Mutating an antibody Fv against a Vibrio DUF2635 protein

Our target is a DUF2635 domain-containing protein from Vibrio, and the sequence we use may be just one domain of it.

Target sequence: MNKAKTANAPKTELILAPNKGLLVRHPDGKPLSKEGEKVKRTAYWVRRLKDKSVIELEKLPEKKAVEAKTPTEDAKA

Our binder is an antibody Fv, with one heavy and one light variable domain.

Starting design: VH: EVKLEESGGGLVQPGGSMKLSCAASGFAMTVLNFDWVRQSPEKGLEWVAEIEDMMNSFATNYAESVKGRFTISRDDSRSVVYLQMNNLKPEDTGIYYCTGAGSMYWGQGTTLTVSS VL: DIVLTQSPASLAVSLGQRATISCRASESVELLNVDLMNWFQQKAGQPPKFLIYAASSLHSGVPARFSGSGSGTDFSLIIHPVEEDDTAVYFCQQVVKTPFTFGGGTKLEIK

Modelled complex:
Amino acid sequence: MNKAKTANAPKTELILAPNKGLLVRHPDGKPLSKEGEKVKRTAYWVRRLKDKSVIELEKLPEKKAVEAKTPTEDAKA
Amino acid sequence: EVKLEESGGGLVQPGGSMKLSCAASGFAMTVLNFDWVRQSPEKGLEWVAEIEDMMNSFATNYAESVKGRFTISRDDSRSVVYLQMNNLKPEDTGIYYCTGAGSMYWGQGTTLTVSS
Amino acid sequence: DIVLTQSPASLAVSLGQRATISCRASESVELLNVDLMNWFQQKAGQPPKFLIYAASSLHSGVPARFSGSGSGTDFSLIIHPVEEDDTAVYFCQQVVKTPFTFGGGTKLEIK
Repeated sequence: MNKAKTANAPKTELILAPNKGLLVRHPDGKPLSKEGEKVKRTAYWVRRLKDKSVIELEKLPEKKAVEAKTPTEDAKA
Repeated sequence: EVKLEESGGGLVQPGGSMKLSCAASGFAMTVLNFDWVRQSPEKGLEWVAEIEDMMNSFATNYAESVKGRFTISRDDSRSVVYLQMNNLKPEDTGIYYCTGAGSMYWGQGTTLTVSS
Repeated sequence: DIVLTQSPASLAVSLGQRATISCRASESVELLNVDLMNWFQQKAGQPPKFLIYAASSLHSGVPARFSGSGSGTDFSLIIHPVEEDDTAVYFCQQVVKTPFTFGGGTKLEIK
């Protein structure tokens, strides 16, 4: 079998964040990051997508380096 | 560090009843679904019942072969999942496993023998 | 119900060689672009051990010589190279919809 082209669809991870206003947890009870977090494509997480307790992101948000438009540091750090 | 541990199996006559327990330590109970799966030499691995998480209103689902006789339930405050089994038949004989999070986690199993 | 048919029922493989186990589903096991097919290893006297999820994703701690492939309805578990410790029965399971059915199992022996 050939490996998936580009490999995005067969990846082992999803990037998920809680849907607005919800507290979502890993099976062990740790909170799912509100900013988003890589998780495994398990039945548990796919079920969370199905019931809409989470949303899928394209990529993890970048950490803020500097407040936008301030002259103190490069906003794109 | 999550753990599932079944108990309550034993020998029972056909037509009898038995209640299995699954102690679920280390889990955030309300966000998880749990299942019972049984295993016998004749039928292999057979899914028995599911109880869904709080988001899905703790809904239950059953294999056709046990519907009306078995009841899955949960007590999240005690971190326990139960399987009440009534009107037991020899065909219900097997090892019963508690599973969680889409069968990622399994207990060691508890054996039920229904002797005819 | 989604019927899972495993083949072969048993196989004997020489140490160091490749074992391939097939699981065919009677209908698609895809949900939200994920093939919800699990693979398990069961050694005598033990519960099933989780190996592969989402058809091809290796569970943490599982040796890299295990791999899964397939999509839709046709799936394979591949063990290469086969080691003595791999003597076990292997099961597939779909977790897309209830009843969450299992394959009949494939017994792997090292010859």

The site centres on a target helix running from Ala43 to Asp51, together with the residues just before it, Lys40 to Thr42, and a loop around Pro27. Numbering runs sequentially along each chain, without a standard antibody scheme. I call binder residues heavy or light, and all others belong to the target.

Every structure and outcome here is computed, so each verdict comes from a prediction and none from an assay. Each round mutates the best design so far, the parent sequence, and is compared with it.

Round 1. We begin with heavy aspartate 53 to serine, in CDR-H2. The aspartate forms a salt bridge with Arg48, but also sits near the like charge of Asp51. With serine in place, the binder appears to underperform the parent sequence in predicted binding, so we keep the aspartate. The variant has no reliable pose to inspect. My inference is that pairing with Arg48 is worth more than relief from the neighbouring acid.

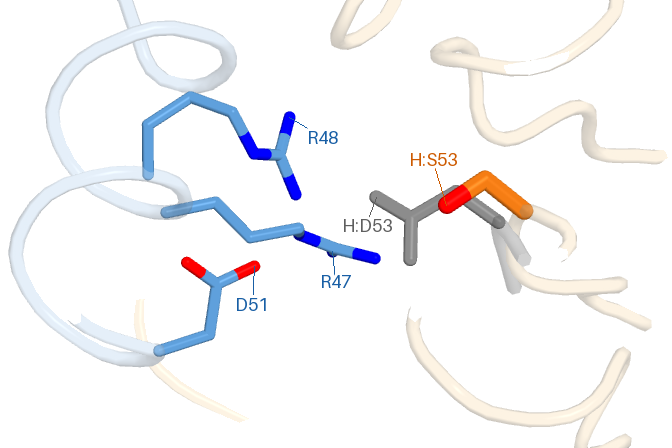
Heavy aspartate 53 to serine is overlaid on the parent's pose near Arg47, Arg48 and Asp51, with the old side chain gray, the new one orange and target residues blue. Each close-up shows one of several predicted models, with close polar atoms joined by dashes; a bond that most other predictions lack is treated as absent in the text.

Round 2. Three light-chain mutations come together: leucine 32 to valine, tyrosine 53 to aspartate and alanine 54 to asparagine. Light Leu32 rests against Leu49 and Lys50, the framework tyrosine lies along Lys40, Arg41 and Thr42, and the alanine meets Arg41. The modelled complex is likely looser than with the parent sequence, and we drop all three. Its geometry is uncertain. Shrinking two packing side chains may cost more than a new acid gains beside basic residues, but we cannot single out one mutation.

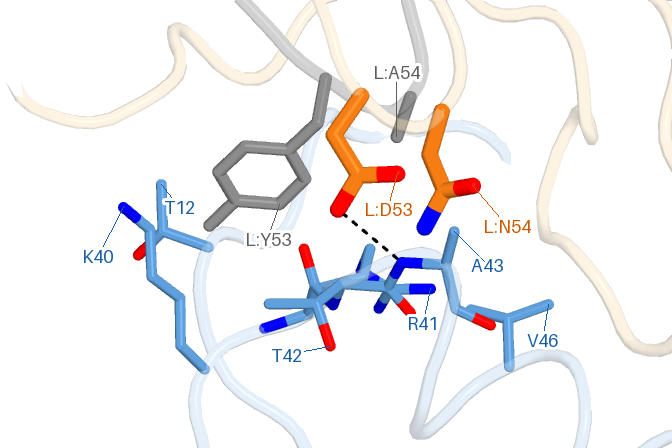
Light tyrosine 53 to aspartate and alanine 54 to asparagine are shown with Lys40, Arg41, Thr42 and nearby target residues.

Round 3. Next is heavy asparagine 56 to methionine, at a CDR-H2 position that hydrogen bonds to Asp51. Judged against the parent sequence, the mutation confers diminished predicted binding, and the asparagine stays. The prediction does not settle on an arrangement. Methionine's side chain cannot donate a hydrogen bond, so it probably makes a poor partner for that carboxylate.

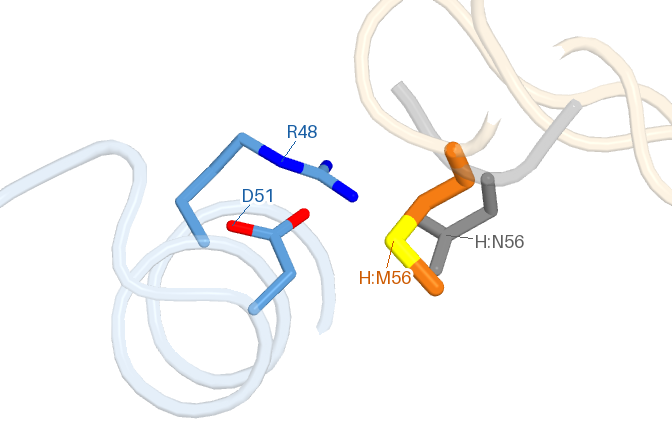
Heavy asparagine 56 to methionine is shown beside Arg48 and Asp51.

Round 4. We move to CDR-H3 for heavy alanine 101 to aspartate. The alanine has no consistent contact with the target. With this mutation, the binder plausibly binds far better in the model, and it becomes the parent sequence. Yet the aspartate only grazes Pro27 and Tyr44, while heavy Met104 loses its contact with Thr42. These contacts do not explain so large a gain. An added negative charge may suit this arginine-rich site, or it may help shape the loop.

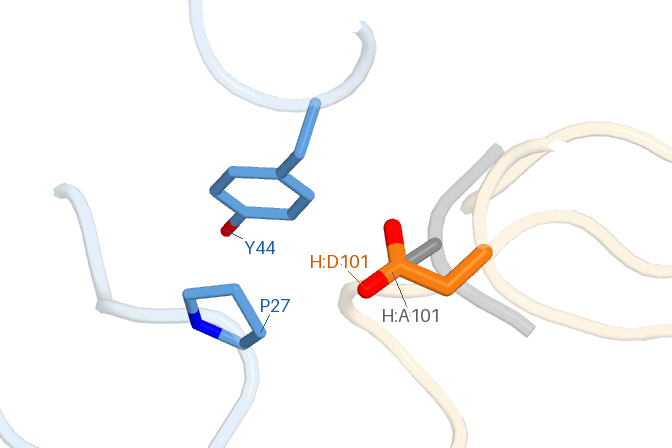
Heavy alanine 101 to aspartate is shown with Pro27 and Tyr44.

Round 5. Now we take heavy aspartate 53 to isoleucine, again replacing the salt-bridge partner of Arg48. Taken on its own, this mutation appears to strongly disfavor binding in the prediction, and we discard it. No dependable pose emerges. A small polar residue and a branched hydrophobic one have now both fallen short here, which suggests that the negative charge is what matters.

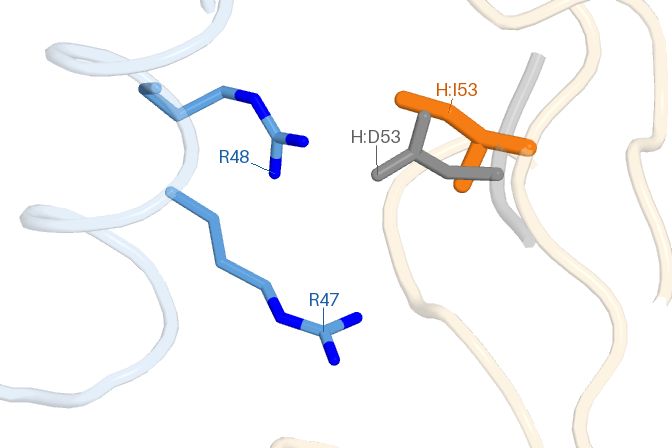
Heavy aspartate 53 to isoleucine is shown beside Arg47 and Arg48.

Round 6. In CDR-L1, we try light valine 34 to tryptophan. The valine nestles against Arg41 and Val46. With tryptophan in place, the binder is predicted to fall far short of the parent sequence, which we retain. The model cannot place the variant with confidence. The likely trouble is size, since a large indole ring would crowd a space that valine already occupies.

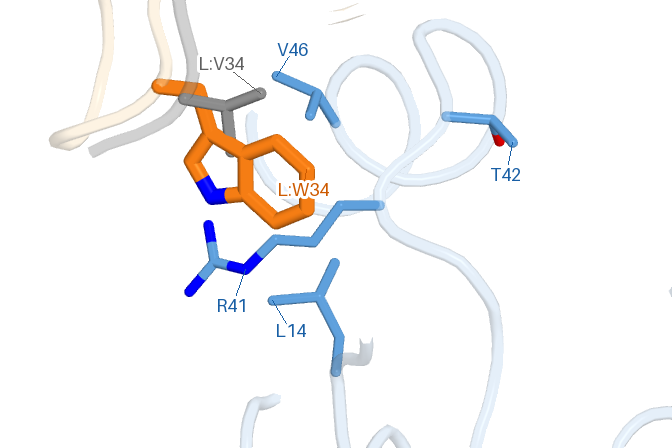
Light valine 34 to tryptophan is overlaid on the parent's pose among Leu14, Arg41, Thr42 and Val46.

Round 7. Here we mutate heavy aspartate 101 to arginine, where the aspartate just brushes Pro27 and Tyr44. The predicted complex is likely much looser than with the parent sequence, so the aspartate remains. We get no trustworthy structure. A long, positive side chain facing an already basic surface could be repelled, though its bulk may also matter.

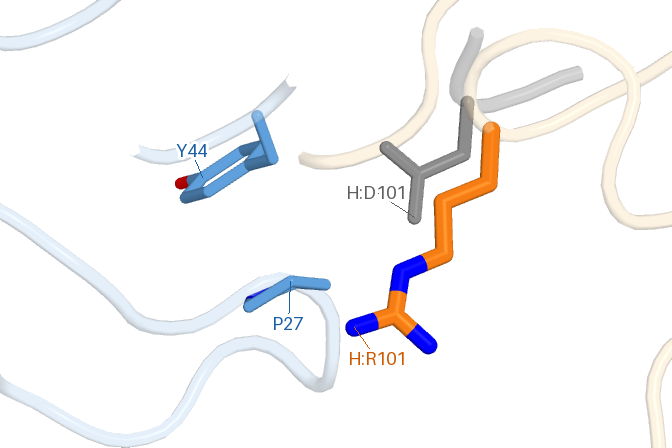
Heavy aspartate 101 to arginine is overlaid on the parent's pose next to Pro27 and Tyr44.

Round 8. This round combines light leucine 32 to alanine, light asparagine 33 to serine and light alanine 54 to leucine. The leucine packs against Leu49 and Lys50, the asparagine makes a backbone hydrogen bond with Arg41, and the alanine only skims that arginine. Against the parent sequence, the set confers sharply diminished computed binding, and none of it is kept. The pose is unresolved. Both sets that shorten light Leu32 have fared badly, which fits a need for its hydrophobic reach, but both also alter light Ala54, so the cause stays open.

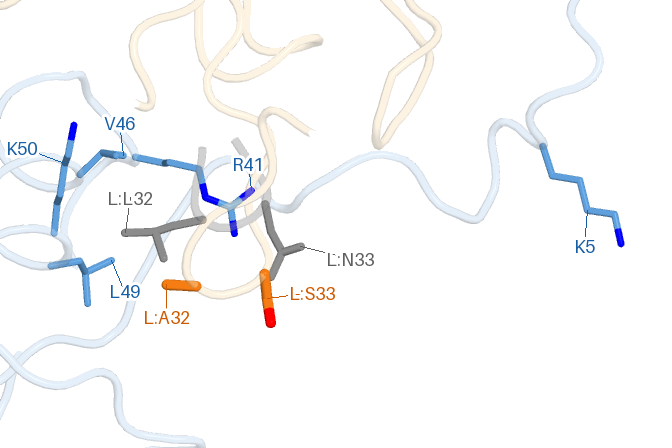
Light leucine 32 to alanine and asparagine 33 to serine are shown with Arg41, Val46, Leu49 and Lys50.

Round 9. We change both chains: heavy asparagine 33 to leucine, heavy asparagine 56 to valine and light tyrosine 53 to phenylalanine. Heavy Asn33 has a glancing contact with Arg47, heavy Asn56 hydrogen bonds to Asp51, and the tyrosine covers Lys40 through Thr42. With these mutations, the binder is expected to bind far worse, and the parent sequence stands. There is no firm pose to read. Each mutation removes a polar group at a highly charged surface. Losing the donor to Asp51 would echo round 3, although the other two may contribute.

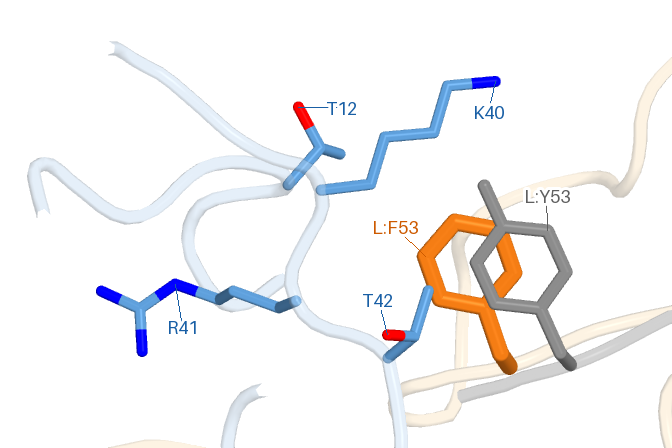
Light tyrosine 53 to phenylalanine is shown with Thr12, Lys40, Arg41 and Thr42.

Round 10. We return to the residue between Arg41 and Val46, with light valine 34 to threonine. Taken on its own, this mutation appears to favor binding in the model, and we carry it into a new parent sequence. Threonine keeps both packing contacts and adds a hydrogen bond to Arg41. It has nearly the shape of valine, with a hydroxyl replacing one methyl group. That probably lets it gain a polar contact without the crowding we suspect for tryptophan.

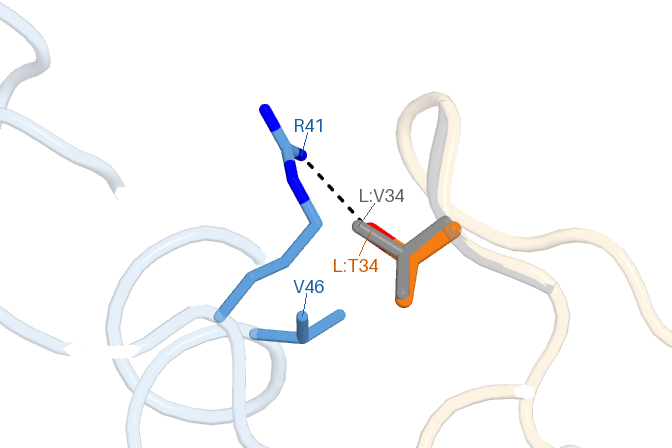
Light valine 34 to threonine is shown with Arg41 and Val46.

Round 11. Next comes heavy asparagine 56 to histidine, at the hydrogen bond to Asp51. With histidine in place, the binder appears to roughly match the parent sequence in predicted binding, so the parent is unchanged. Histidine preserves the hydrogen bond and also packs against Asp51. Elsewhere, heavy Val31 gains a backbone hydrogen bond with Arg48, light Leu31 reaches Lys50, and heavy Asp53 is no longer close to Asp51. None of this yields a clear advantage. I infer that the position mainly needs a donor, which asparagine and histidine supply and methionine and valine lack.

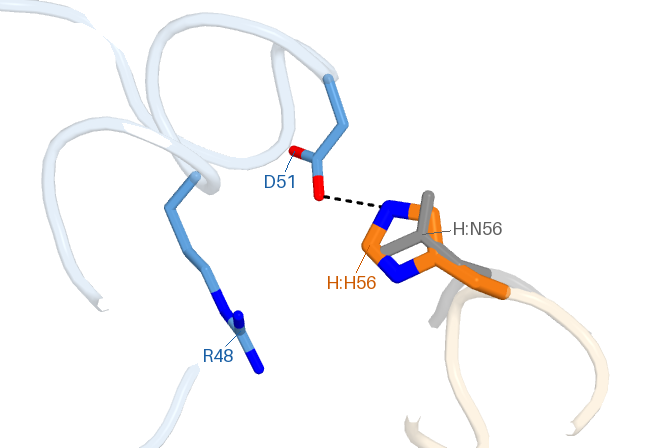
Heavy asparagine 56 to histidine is shown beside Arg48 and Asp51.

Round 12. Three heavy-chain mutations arrive together: methionine 55 to alanine, asparagine 56 to histidine and glycine 102 to aspartate. The methionine leans on Ser53, the asparagine bonds to Asp51, and the glycine makes no lasting contact. The modelled complex is likely tighter than with the parent sequence, and we adopt all three. Heavy Asp102 packs against Ala43 and forms a salt bridge with Arg47, while heavy Ala55 gives up the Ser53 contact. The contact changes of round 11 recur. In addition, light Tyr53 picks up Lys40, and light Leu36 leaves Val46. Since histidine alone made little difference, the new salt bridge is an attractive explanation, but this round does not separate it from the other changes.

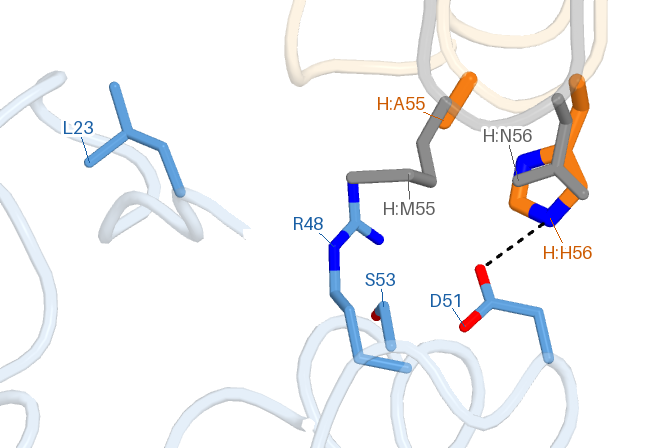
Heavy asparagine 56 to histidine and methionine 55 to alanine are shown with Leu23, Arg48, Asp51 and Ser53.

Round 13. We now mutate heavy aspartate 102 to leucine, replacing the residue that touches Ala43 and pairs with Arg47. Judged against the parent sequence, leucine confers diminished predicted binding, and we keep the aspartate. Leucine packs against both target residues, but the salt bridge is gone, as is a backbone hydrogen bond between light Val95 and Arg47. The two side chains are similar in shape, so Arg47 seems to need a charged partner more than a hydrophobic neighbour.

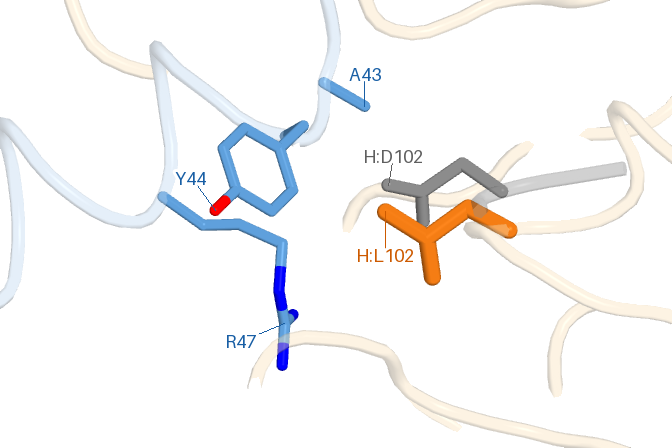
Heavy aspartate 102 to leucine is shown with Ala43, Tyr44 and Arg47.

Round 14. Further along CDR-H3, we try heavy methionine 104 to glutamine. The methionine began against Thr42 but now has no stable target contact. With glutamine, the binder plausibly binds about the same in the model, and the parent sequence stays. Glutamine makes no regular contact either, which probably explains why the position tolerates the swap.

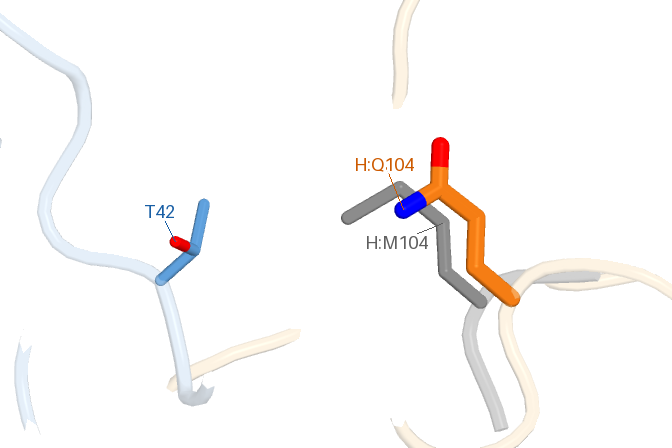
Heavy methionine 104 to glutamine is shown with Thr42.

Round 15. We combine heavy aspartate 101 to methionine, heavy methionine 104 to threonine and light serine 28 to threonine. Of the old residues, only the aspartate reaches the target, lightly touching Pro27 and Tyr44. Taken together, these mutations appear to disfavor binding in the prediction, and we set them aside. Heavy Met101 packs more fully against Pro27 and Tyr44, while neither threonine engages the target. So more contact need not mean a better design. Losing the negative charge would fit rounds 4 and 7, though the threonines could act indirectly.

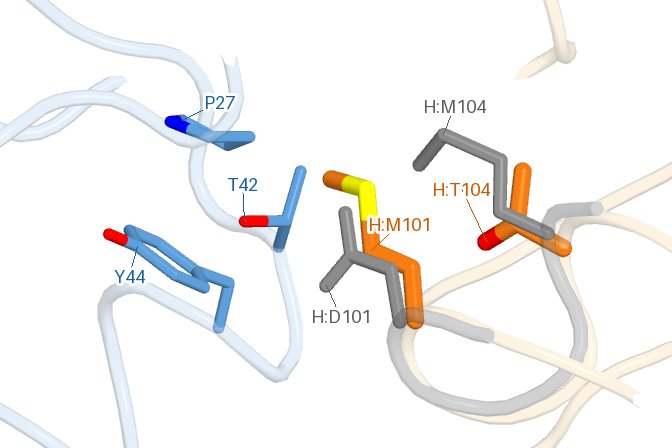
Heavy aspartate 101 to methionine and methionine 104 to threonine are shown with Pro27, Thr42 and Tyr44.

The best design overall is the one from round 12. It carries heavy Ala55, His56, Asp101 and Asp102, along with light Thr34. It is predicted to bind far better than the starting design, and its interface is modelled with confidence.

Final design: VH: EVKLEESGGGLVQPGGSMKLSCAASGFAMTVLNFDWVRQSPEKGLEWVAEIEDMAHSFATNYAESVKGRFTISRDDSRSVVYLQMNNLKPEDTGIYYCTGDDSMYWGQGTTLTVSS VL: DIVLTQSPASLAVSLGQRATISCRASESVELLNTDLMNWFQQKAGQPPKFLIYAASSLHSGVPARFSGSGSGTDFSLIIHPVEEDDTAVYFCQQVVKTPFTFGGGTKLEIK

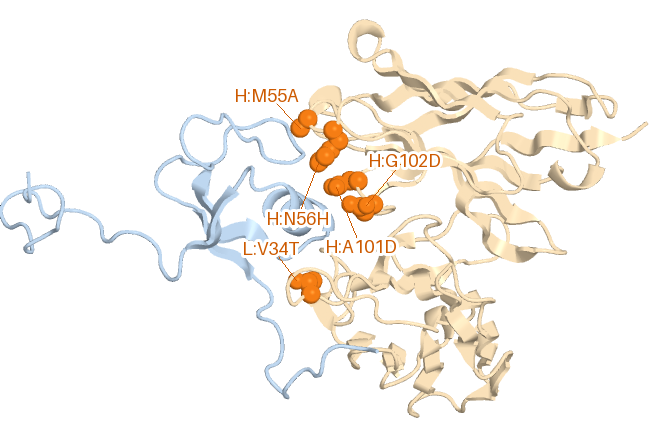
The whole final complex is shown with the target pale blue, the binder pale orange and the side chains that differ from the start as orange spheres.

So what does this target want from a binder? The predictions favor acids facing the arginines of its helix: heavy Asp53 for Arg48 and heavy Asp102 for Arg47. They strongly favor aspartate at heavy 101, although its direct contacts do not tell us why. Asp51 appears to want a hydrogen-bond donor at heavy 56, either asparagine or histidine. Beside Arg41 and Val46, the preference at light 34 is a compact residue that can both pack and hydrogen bond, as threonine does.

Around these polar contacts, the model keeps a rim of packing residues. Heavy Val31 and Leu32 cover Pro27 and Tyr44, light Leu31 and Leu32 lie against the helix around Val46 and Lys50, and light Tyr53 spans Lys40 to Thr42. That rim is less directly tested, since light Leu32 and Tyr53 change only alongside other mutations, but the predictions favor leaving it intact. They argue against removing the acids at heavy 53 and 102, placing arginine at heavy 101, making heavy 56 hydrophobic, or putting a bulky ring at light 34.